# Substitutions in a nanobody against Dictyostelium Atg8

The target was autophagy-related protein 8 (Atg8) from Dictyostelium discoideum, a ubiquitin-like protein involved in autophagosome formation. The site centered on an exposed strand edge, with hydrophobic surfaces on both sides and charged loops nearby.

Target sequence: MVHVSSFKNDHPLDKRREVAERIRSKYLDRIPVIVEKAPRSDAPDIDKKKYLVPADITVGKFVYEIRKHMTKVSAEKAIYLFVNNTIPPTAALISQIYERYKDEDGFLYITYSGENTFG

Starting nanobody: QVQLVESGGGLVQPGGSLRLSCAASGFTFSSSYLTWVRQAPGKGPEWIAVISSNGGTRRTDSTKGRFTISRDNAKNTLYLQMTSLKPEDTALYYCAKPLFGTFDEPPFYRGPGTQVTVSS

Modelled complex:
């Protein structure tokens, strides 16, 4: 099976930008985030890829919440988040990550993996 | 448990002013982002203004700068100063704390709200 799909491949830039702008204008206290599994990762699938994340939570809290969207993930399974191919600090606020790494379309893109290296 | 209780609403004539208050408990107020939301009859909720833990603010364009959000961390209280009130500002006003969610109806804590009615 060929893994091809990502949110960017499925949606043109002008449409992604329009959605992100509308969301940010409507939900003033939220950050629009796309979460996708890294290619070739054996991590569990996630049931939703699009999230509205409170601006005041940490990366660590974000990981805790995202794990709830994965099927049958054991507490012992390590899940690593990547932003711009690096693991962000657990104590950083998602709002800080957003301002530094947001895409030109206005979304924050986060990849997760069962391995601590990207690719 | 999170509690949010709004006050300060009432009947006011067009052009008037009101200051709404939101008393908060059950979470760390000083590190939280908080918002004011209004809902007019027959309409969906409208997020009016947000204030960050550092006091930075954003607000909706629809109020034309007439409403100012502020906070007092010593009192765990959020405020909305409303000026130049118009009949279209008539709504139930409540404060809100966002919860992690997806794009489908993102969840939030809210209070019961305080009614603002602007009528001549």
């Amino acid at each position: 099976m060929v893994h091809v799909s990502s949110f960017k491949n499925d949606h043109p830039l002008d449409k992604r930008r329009e959605v992100a702008e509308r969301i940010r204008s409507k939900y003033l206290d939220r950050i629009p985030v796309i979460v996708e599994k890294a290619p070739r990762s054996d991590a569990p699938d996630i049931d939703k890829k699009k999230y509205l994340v409170p601006a005041d939570i940490t990366v660590g809290k974000f990981v805790y919440e995202i794990r709830k969207h994965m099927t049958k993930v054991s507490a012992e399974k390590a899940i690593y988040l990547f932003v711009n191919n690096t693991i962000p600090p657990t104590a950083a606020l998602i709002s800080q990550i957003y301002e530094r790494y947001k895409d030109e379309d206005g979304f924050l893109y986060i990849t997760y993996s069962g391995e601590n290296t990207f690719g | 448990q999170v509690q949010l209780v709004e006050s300060g609403g009432g009947l006011v004539q067009p052009g008037g002013s009101l200051r709404l208050s939101c008393a908060a408990s059950g979470f760390t107020f000083s590190s939280s982002y908080l918002t004011w939301v209004r809902q007019a009859p027959g309409k969906g909720p409208e997020w009016i203004a947000v204030i960050s833990s550092n006091g930075g603010t954003r607000r909706t364009d629809s109020t034309k700068g007439r409403f100012t959000i502020s906070r007092d961390n010593a009192k765990n209280t959020l405020y909305l100063q409303m000026t130049s009130l118009k009949p279209e500002d008539t709504a139930l006003y409540y404060c809100a704390k966002p919860l992690f969610g997806t794009f489908d109806e993102p969840p939030f804590y809210r209070g019961p709200g305080t009614q603002v009615t602007v009528s001549s």

All structures and outcomes here were computational predictions, and nothing was measured in an assay. Numbering ran sequentially along each chain, without an antibody scheme.

In the starting model, the nanobody's CDR3 lay along the strand, its G101 forming a backbone hydrogen bond with target L52. On either side, binder F100 rested against target V53 and F62, and binder F103 sat among target I23, P32 and L52. CDR1, CDR2 and framework W47 met the loops around target D56 and L28. Each variant was built on, and compared with, the best design so far, called the incumbent.

## CDR1 and the far end of CDR3

The first variant combined Y33K in CDR1 with D104Q in CDR3, and it ranked far worse than the start. K33 kept the tyrosine's contacts with target A55 and D56, including the backbone hydrogen bond, but Q104 lost the aspartate's salt bridge to target K48. Losing either the aromatic ring or the charge pair could have been costly, and the two were not separated.

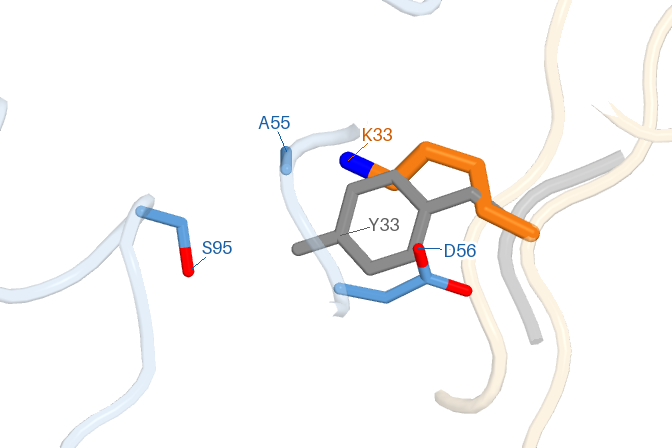
Y33K is shown beside target A55, D56 and S95, with the old side chain gray, the new one orange and target residues blue. In every panel, a dashed line is a polar contact in that particular model; only those that persist from model to model count as bonds in the text.

Y33W, together with E105N and F108E in CDR3, ranked better and became the incumbent. The larger ring of W33 kept the contacts with target A55 and D56 and also reached target S95. Position 105 had no steady contact before or after, and position 108 only grazed target R30 with either side chain. The added tryptophan surface was a plausible contributor, as was an acid near that arginine, but all three substitutions were carried forward without individual credit.

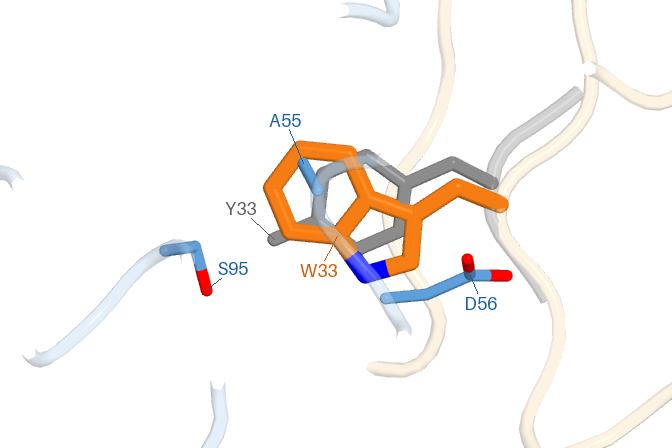
Y33W is shown with target A55, D56 and S95.

## CDR2 and the CDR3 contacts around the target strands

N54G in CDR2, with P98A and F100L in CDR3, scored level with the incumbent and was not kept. Binder position 54 made no stable contact in either form. A98 still touched target R30 and P54 but no longer D29, while L100 gave up target I66 and picked up P54. Leucine appeared able to cover much the same hydrophobic patch as phenylalanine.

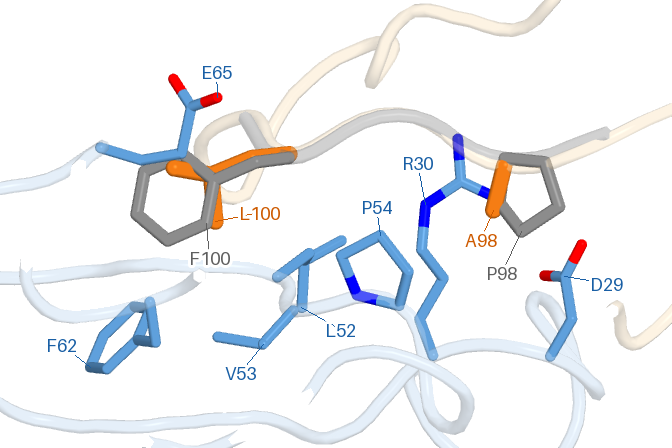
F100L and P98A are shown with target D29, R30, V53, P54, F62 and E65.

Pairing R58W in CDR2 with F100M was predicted to be harmless but no improvement, so the incumbent stayed. R58 had hydrogen-bonded to the backbone of target R24 and L28, whereas W58 only brushed L28. The substitution also removed a positive charge from beside target R24, which may have offset the lost bonds. The flexible M100 retained the phenylalanine's partners and added target P54.

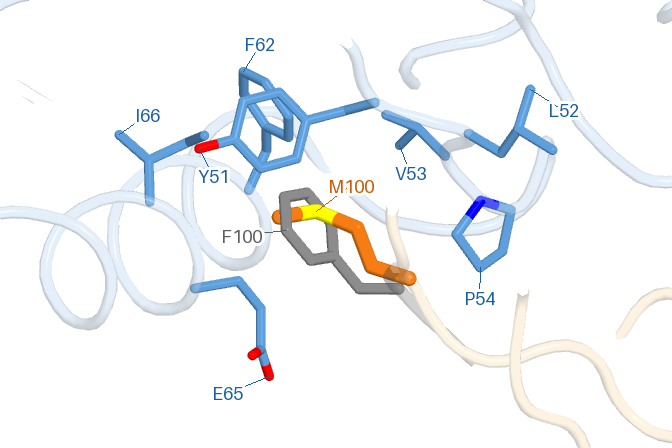
F100M is shown among target Y51, V53, P54, F62, E65 and I66.

P107K, alone in CDR3, gave higher predicted affinity and was carried forward. Lysine made the same backbone hydrogen bond to target R30 as proline, so its own contacts did not explain the gain. Elsewhere, binder F103 gained a backbone hydrogen bond with target K50 and binder D104 a salt bridge with target K48, while binder P106 drew away from target R30 and L52. Removing a rigid proline may have let the loop settle better along the strand.

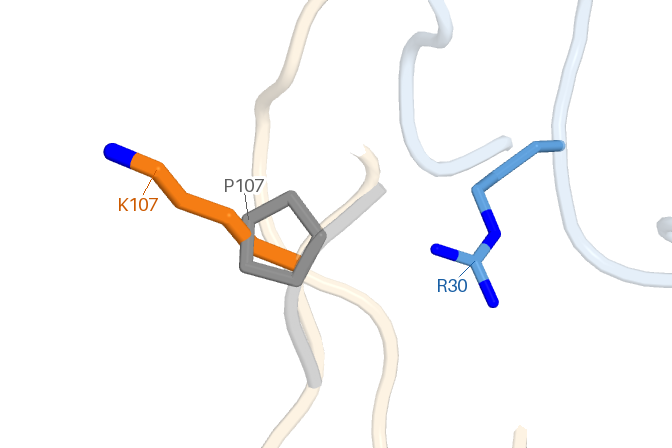
P107K is shown next to target R30.

On this new incumbent, N54G with F100L ranked about the same and was set aside. Binder position 54 again stayed out of the interface, and L100 again traded target I66 for P54. The salt bridge from binder D104 to target K48 disappeared without an evident penalty.

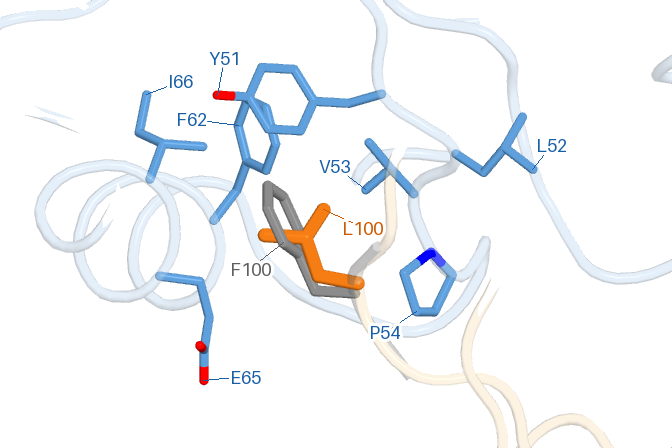
F100L is shown with target Y51, V53, P54, F62, E65 and I66.

F100L by itself also left predicted affinity about unchanged, and the incumbent stood. The leucine made the same trade of contacts, and salt bridges from binder K97 to target D56 and from binder D104 to target K48 dropped out. This suggested that position 100 did not need an aromatic ring, and that N54G had done little in the preceding variant.

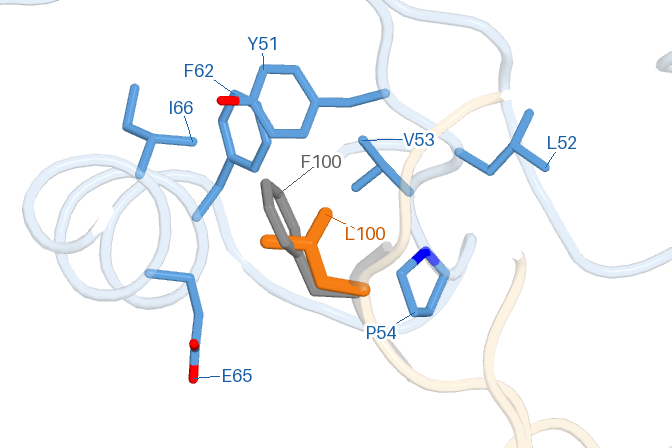
F100L is shown against target Y51 through P54 and helix residues F62, E65 and I66.

The next variant combined F103W with the reversions W33Y and E108F, and it scored far below the incumbent. Y33 lost the contact with target S95. E108 had by then formed a salt bridge with target R30, which phenylalanine could not replace. W103 held its backbone bond to target K50 but lost contact with target P32, Y51 and F107. With three parts of the interface disturbed, no single substitution could be blamed.

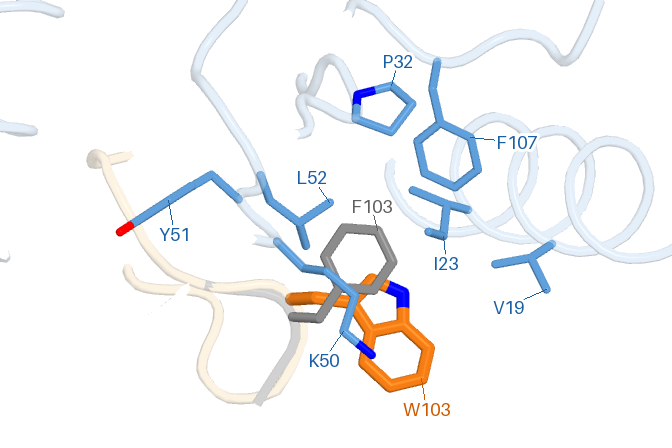
F103W is shown with target I23, P32, K50, Y51, L52 and F107.

P98A with F100L ranked slightly better, and both entered the incumbent. A98 gave up target D29 while keeping R30 and P54, and L100 once more exchanged target I66 for P54. Since F100L alone had been neutral on this background, the small gain pointed to P98A or to the pairing, perhaps through a less constrained backbone. The same pair had brought no gain earlier, alongside N54G and before P107K, so the benefit seemed to depend on context.

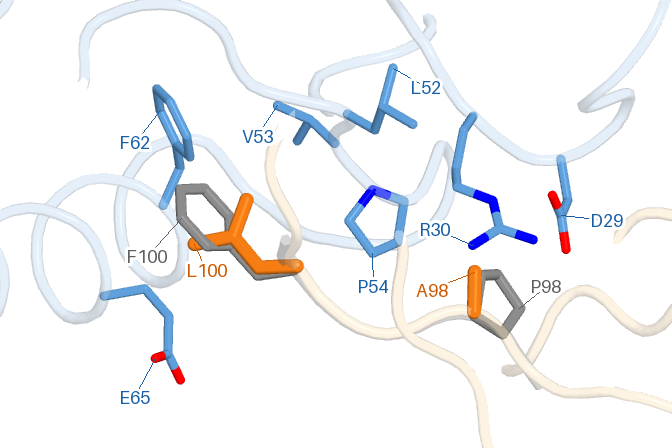
P98A and F100L are shown near target D29, R30, V53, P54 and F62.

L100M was predicted to be harmless, with no advantage, and leucine stayed. Methionine reached target I66 and let go of P54, and binder D104 regained its salt bridge with target K48. Phenylalanine, leucine and methionine thus looked nearly interchangeable, as might be expected of a patch that rewards hydrophobic coverage more than an exact shape.

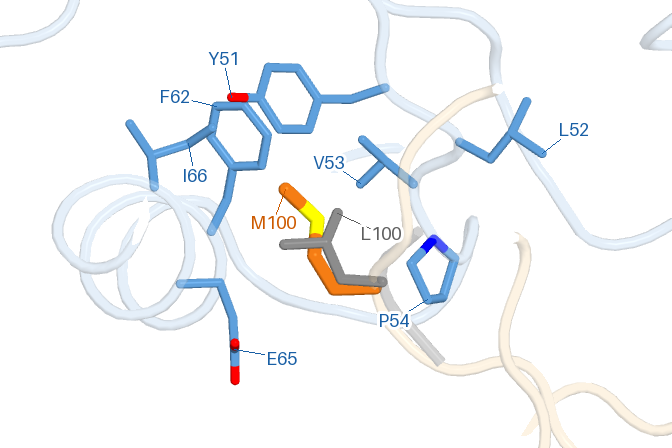
L100M is shown with target Y51, V53, P54, F62, E65 and I66.

G101Q, in the middle of CDR3, ranked far worse. The backbone bond with target L52 survived, and the new side chain even added contact with target L52 and a hydrogen bond to target R30. Farther off, however, binder W33 lost target S95, binder V50 lost target D29, and binder R58 lost its bond to the target R24 backbone. Making room for a side chain may have shifted the whole nanobody, or the loop may have needed a conformation that glycine adopts more easily.

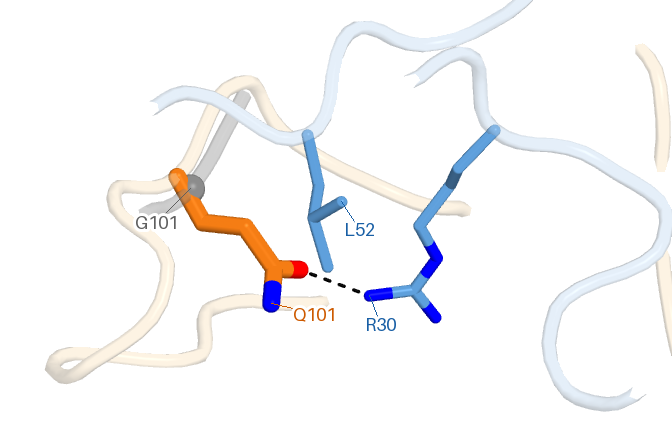
G101Q is shown beside target R30 and L52.

V50M in CDR2, combined with A98H and L100Y, scored far below the incumbent. The complex could not be modelled reliably, so there were no new contacts to interpret. Previously, V50 had touched target L28 and D29, A98 had touched target R30 and P54, and L100 had covered the patch around target V53. All three side chains grew, making crowding a reasonable but unconfirmed explanation.

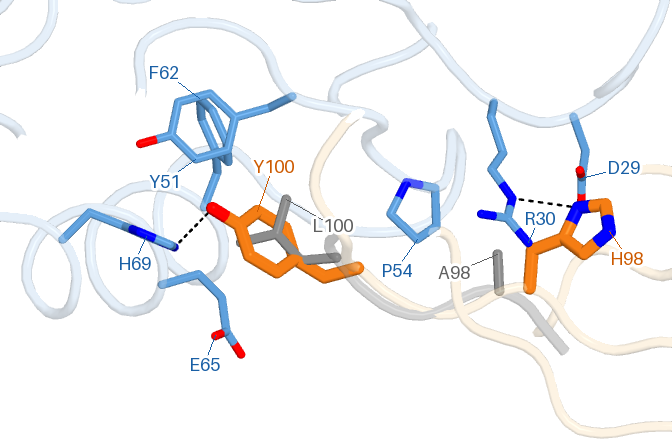
L100Y and A98H are shown with target D29, R30, Y51, P54, F62 and E65.

## The pocket around binder position 103 and other hydrophobic contacts

F103W on its own lowered predicted affinity. Tryptophan lost target P32 but reached target F7, V19 and I34, and it added a hydrogen bond to the target Y51 backbone. The broader contact did not account for the result. One possibility was that the bulkier ring fitted only at some cost to the surrounding loop, at least with leucine at binder position 100.

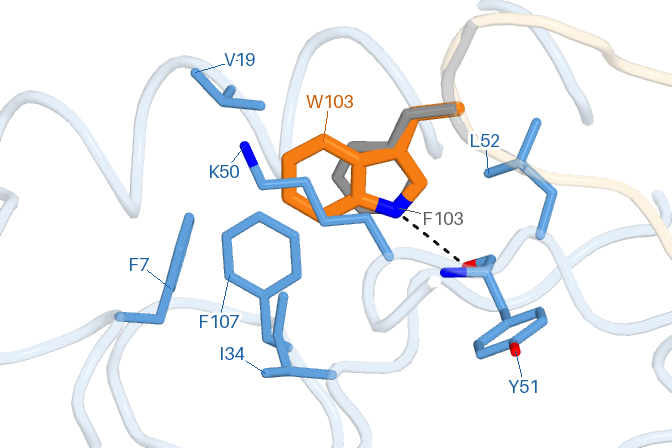
F103W is shown among target F7, V19, I34, K50, Y51, L52 and F107.

V50F in CDR2 was predicted to be harmful. Phenylalanine touched the same target residues as valine, L28 and D29, while binder R58 lost its hydrogen bond to the target R24 backbone. The extra bulk found no new partner and may have nudged CDR2 away from the target.

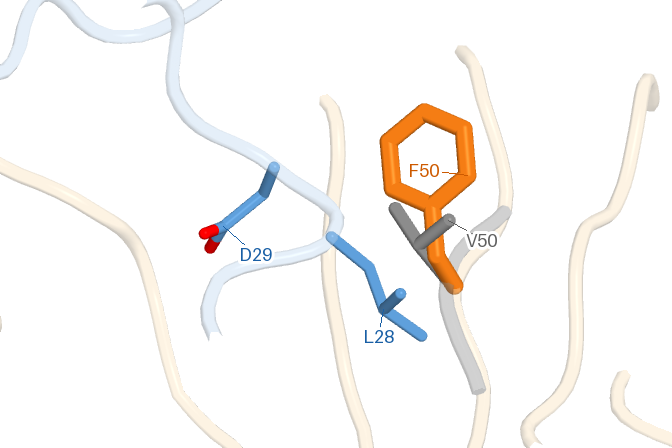
V50F is shown with target L28 and D29.

L100F together with F103W ranked about even with the incumbent, which was retained. W103 made the same contacts as it had alone, and F100 added target I66 to the leucine's set. Binder D104 regained its bridge to target K48, and binder R58 lost both its bond and its unfavorable charge proximity to target R24. Phenylalanine at 100 apparently offset the cost of the tryptophan, suggesting that the two positions were coupled across the strand.

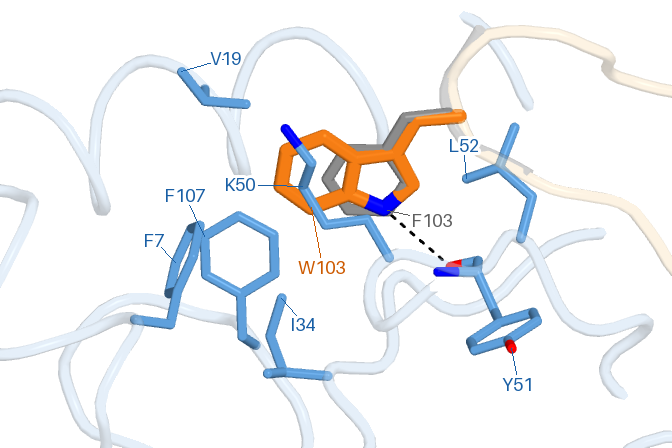
F103W is shown with target F7, V19, I34, F107 and strand residues K50 to L52.

L99F in CDR3 ranked worse. Both side chains made only glancing contact with target L52 and P54, and the one other change was a new contact between binder P106 and target L52. The contacts offered no clear reason for the drop.

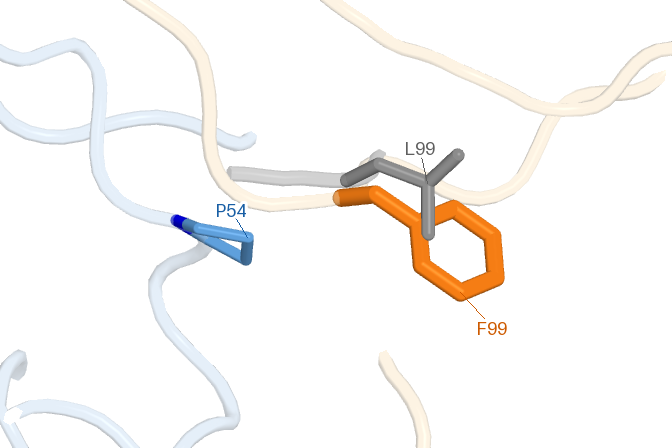
L99F is shown near target P54.

## The whole interface

The best design carried Y33W, P98A, F100L, E105N, P107K and F108E. It ranked far better than the start, and its interface was predicted with confidence.

Final nanobody: QVQLVESGGGLVQPGGSLRLSCAASGFTFSSSWLTWVRQAPGKGPEWIAVISSNGGTRRTDSTKGRFTISRDNAKNTLYLQMTSLKPEDTALYYCAKALLGTFDNPKEYRGPGTQVTVSS

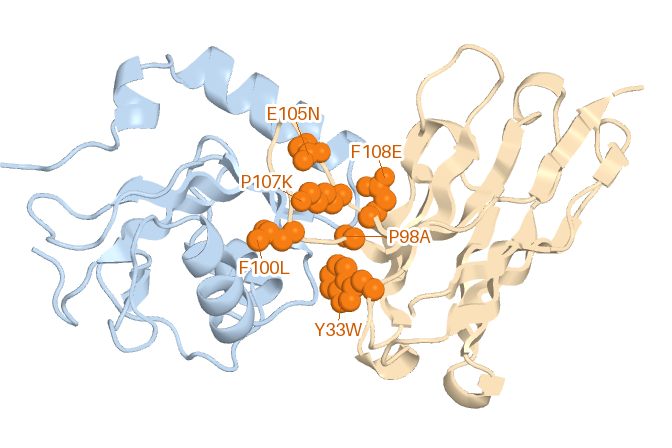
The final complex is shown with the target pale blue, the binder pale orange and side chains that differ from the start as orange spheres.

The predictions favored a CDR3 lying closely along the target strand, with backbone bonds from binder G101 to target L52 and from binder F103 to target K50. Hydrophobic side chains flanked that pairing. Position 100 accepted leucine, methionine or phenylalanine, while position 103 was best left as phenylalanine, with tryptophan breaking even only in a variant that also had F100. Lysine was preferred to proline at 107 and, more tentatively, alanine to proline at 98.

Around this core, the favored design placed W33 against target A55, D56 and S95, and a compact V50 against target L28 and D29. Binder K97 and E108 complemented the charges of target D56 and R30, although the separate contributions of W33, K97 and E108 were never isolated.

The predictions argued against replacing G101 with glutamine, putting phenylalanine at 50 or 99, enlarging 50, 98 and 100 together, or combining Y33K with D104Q. Extra contacts alone were a poor guide, and the preferred side chains seemed to be those that fitted without displacing the rest of the interface.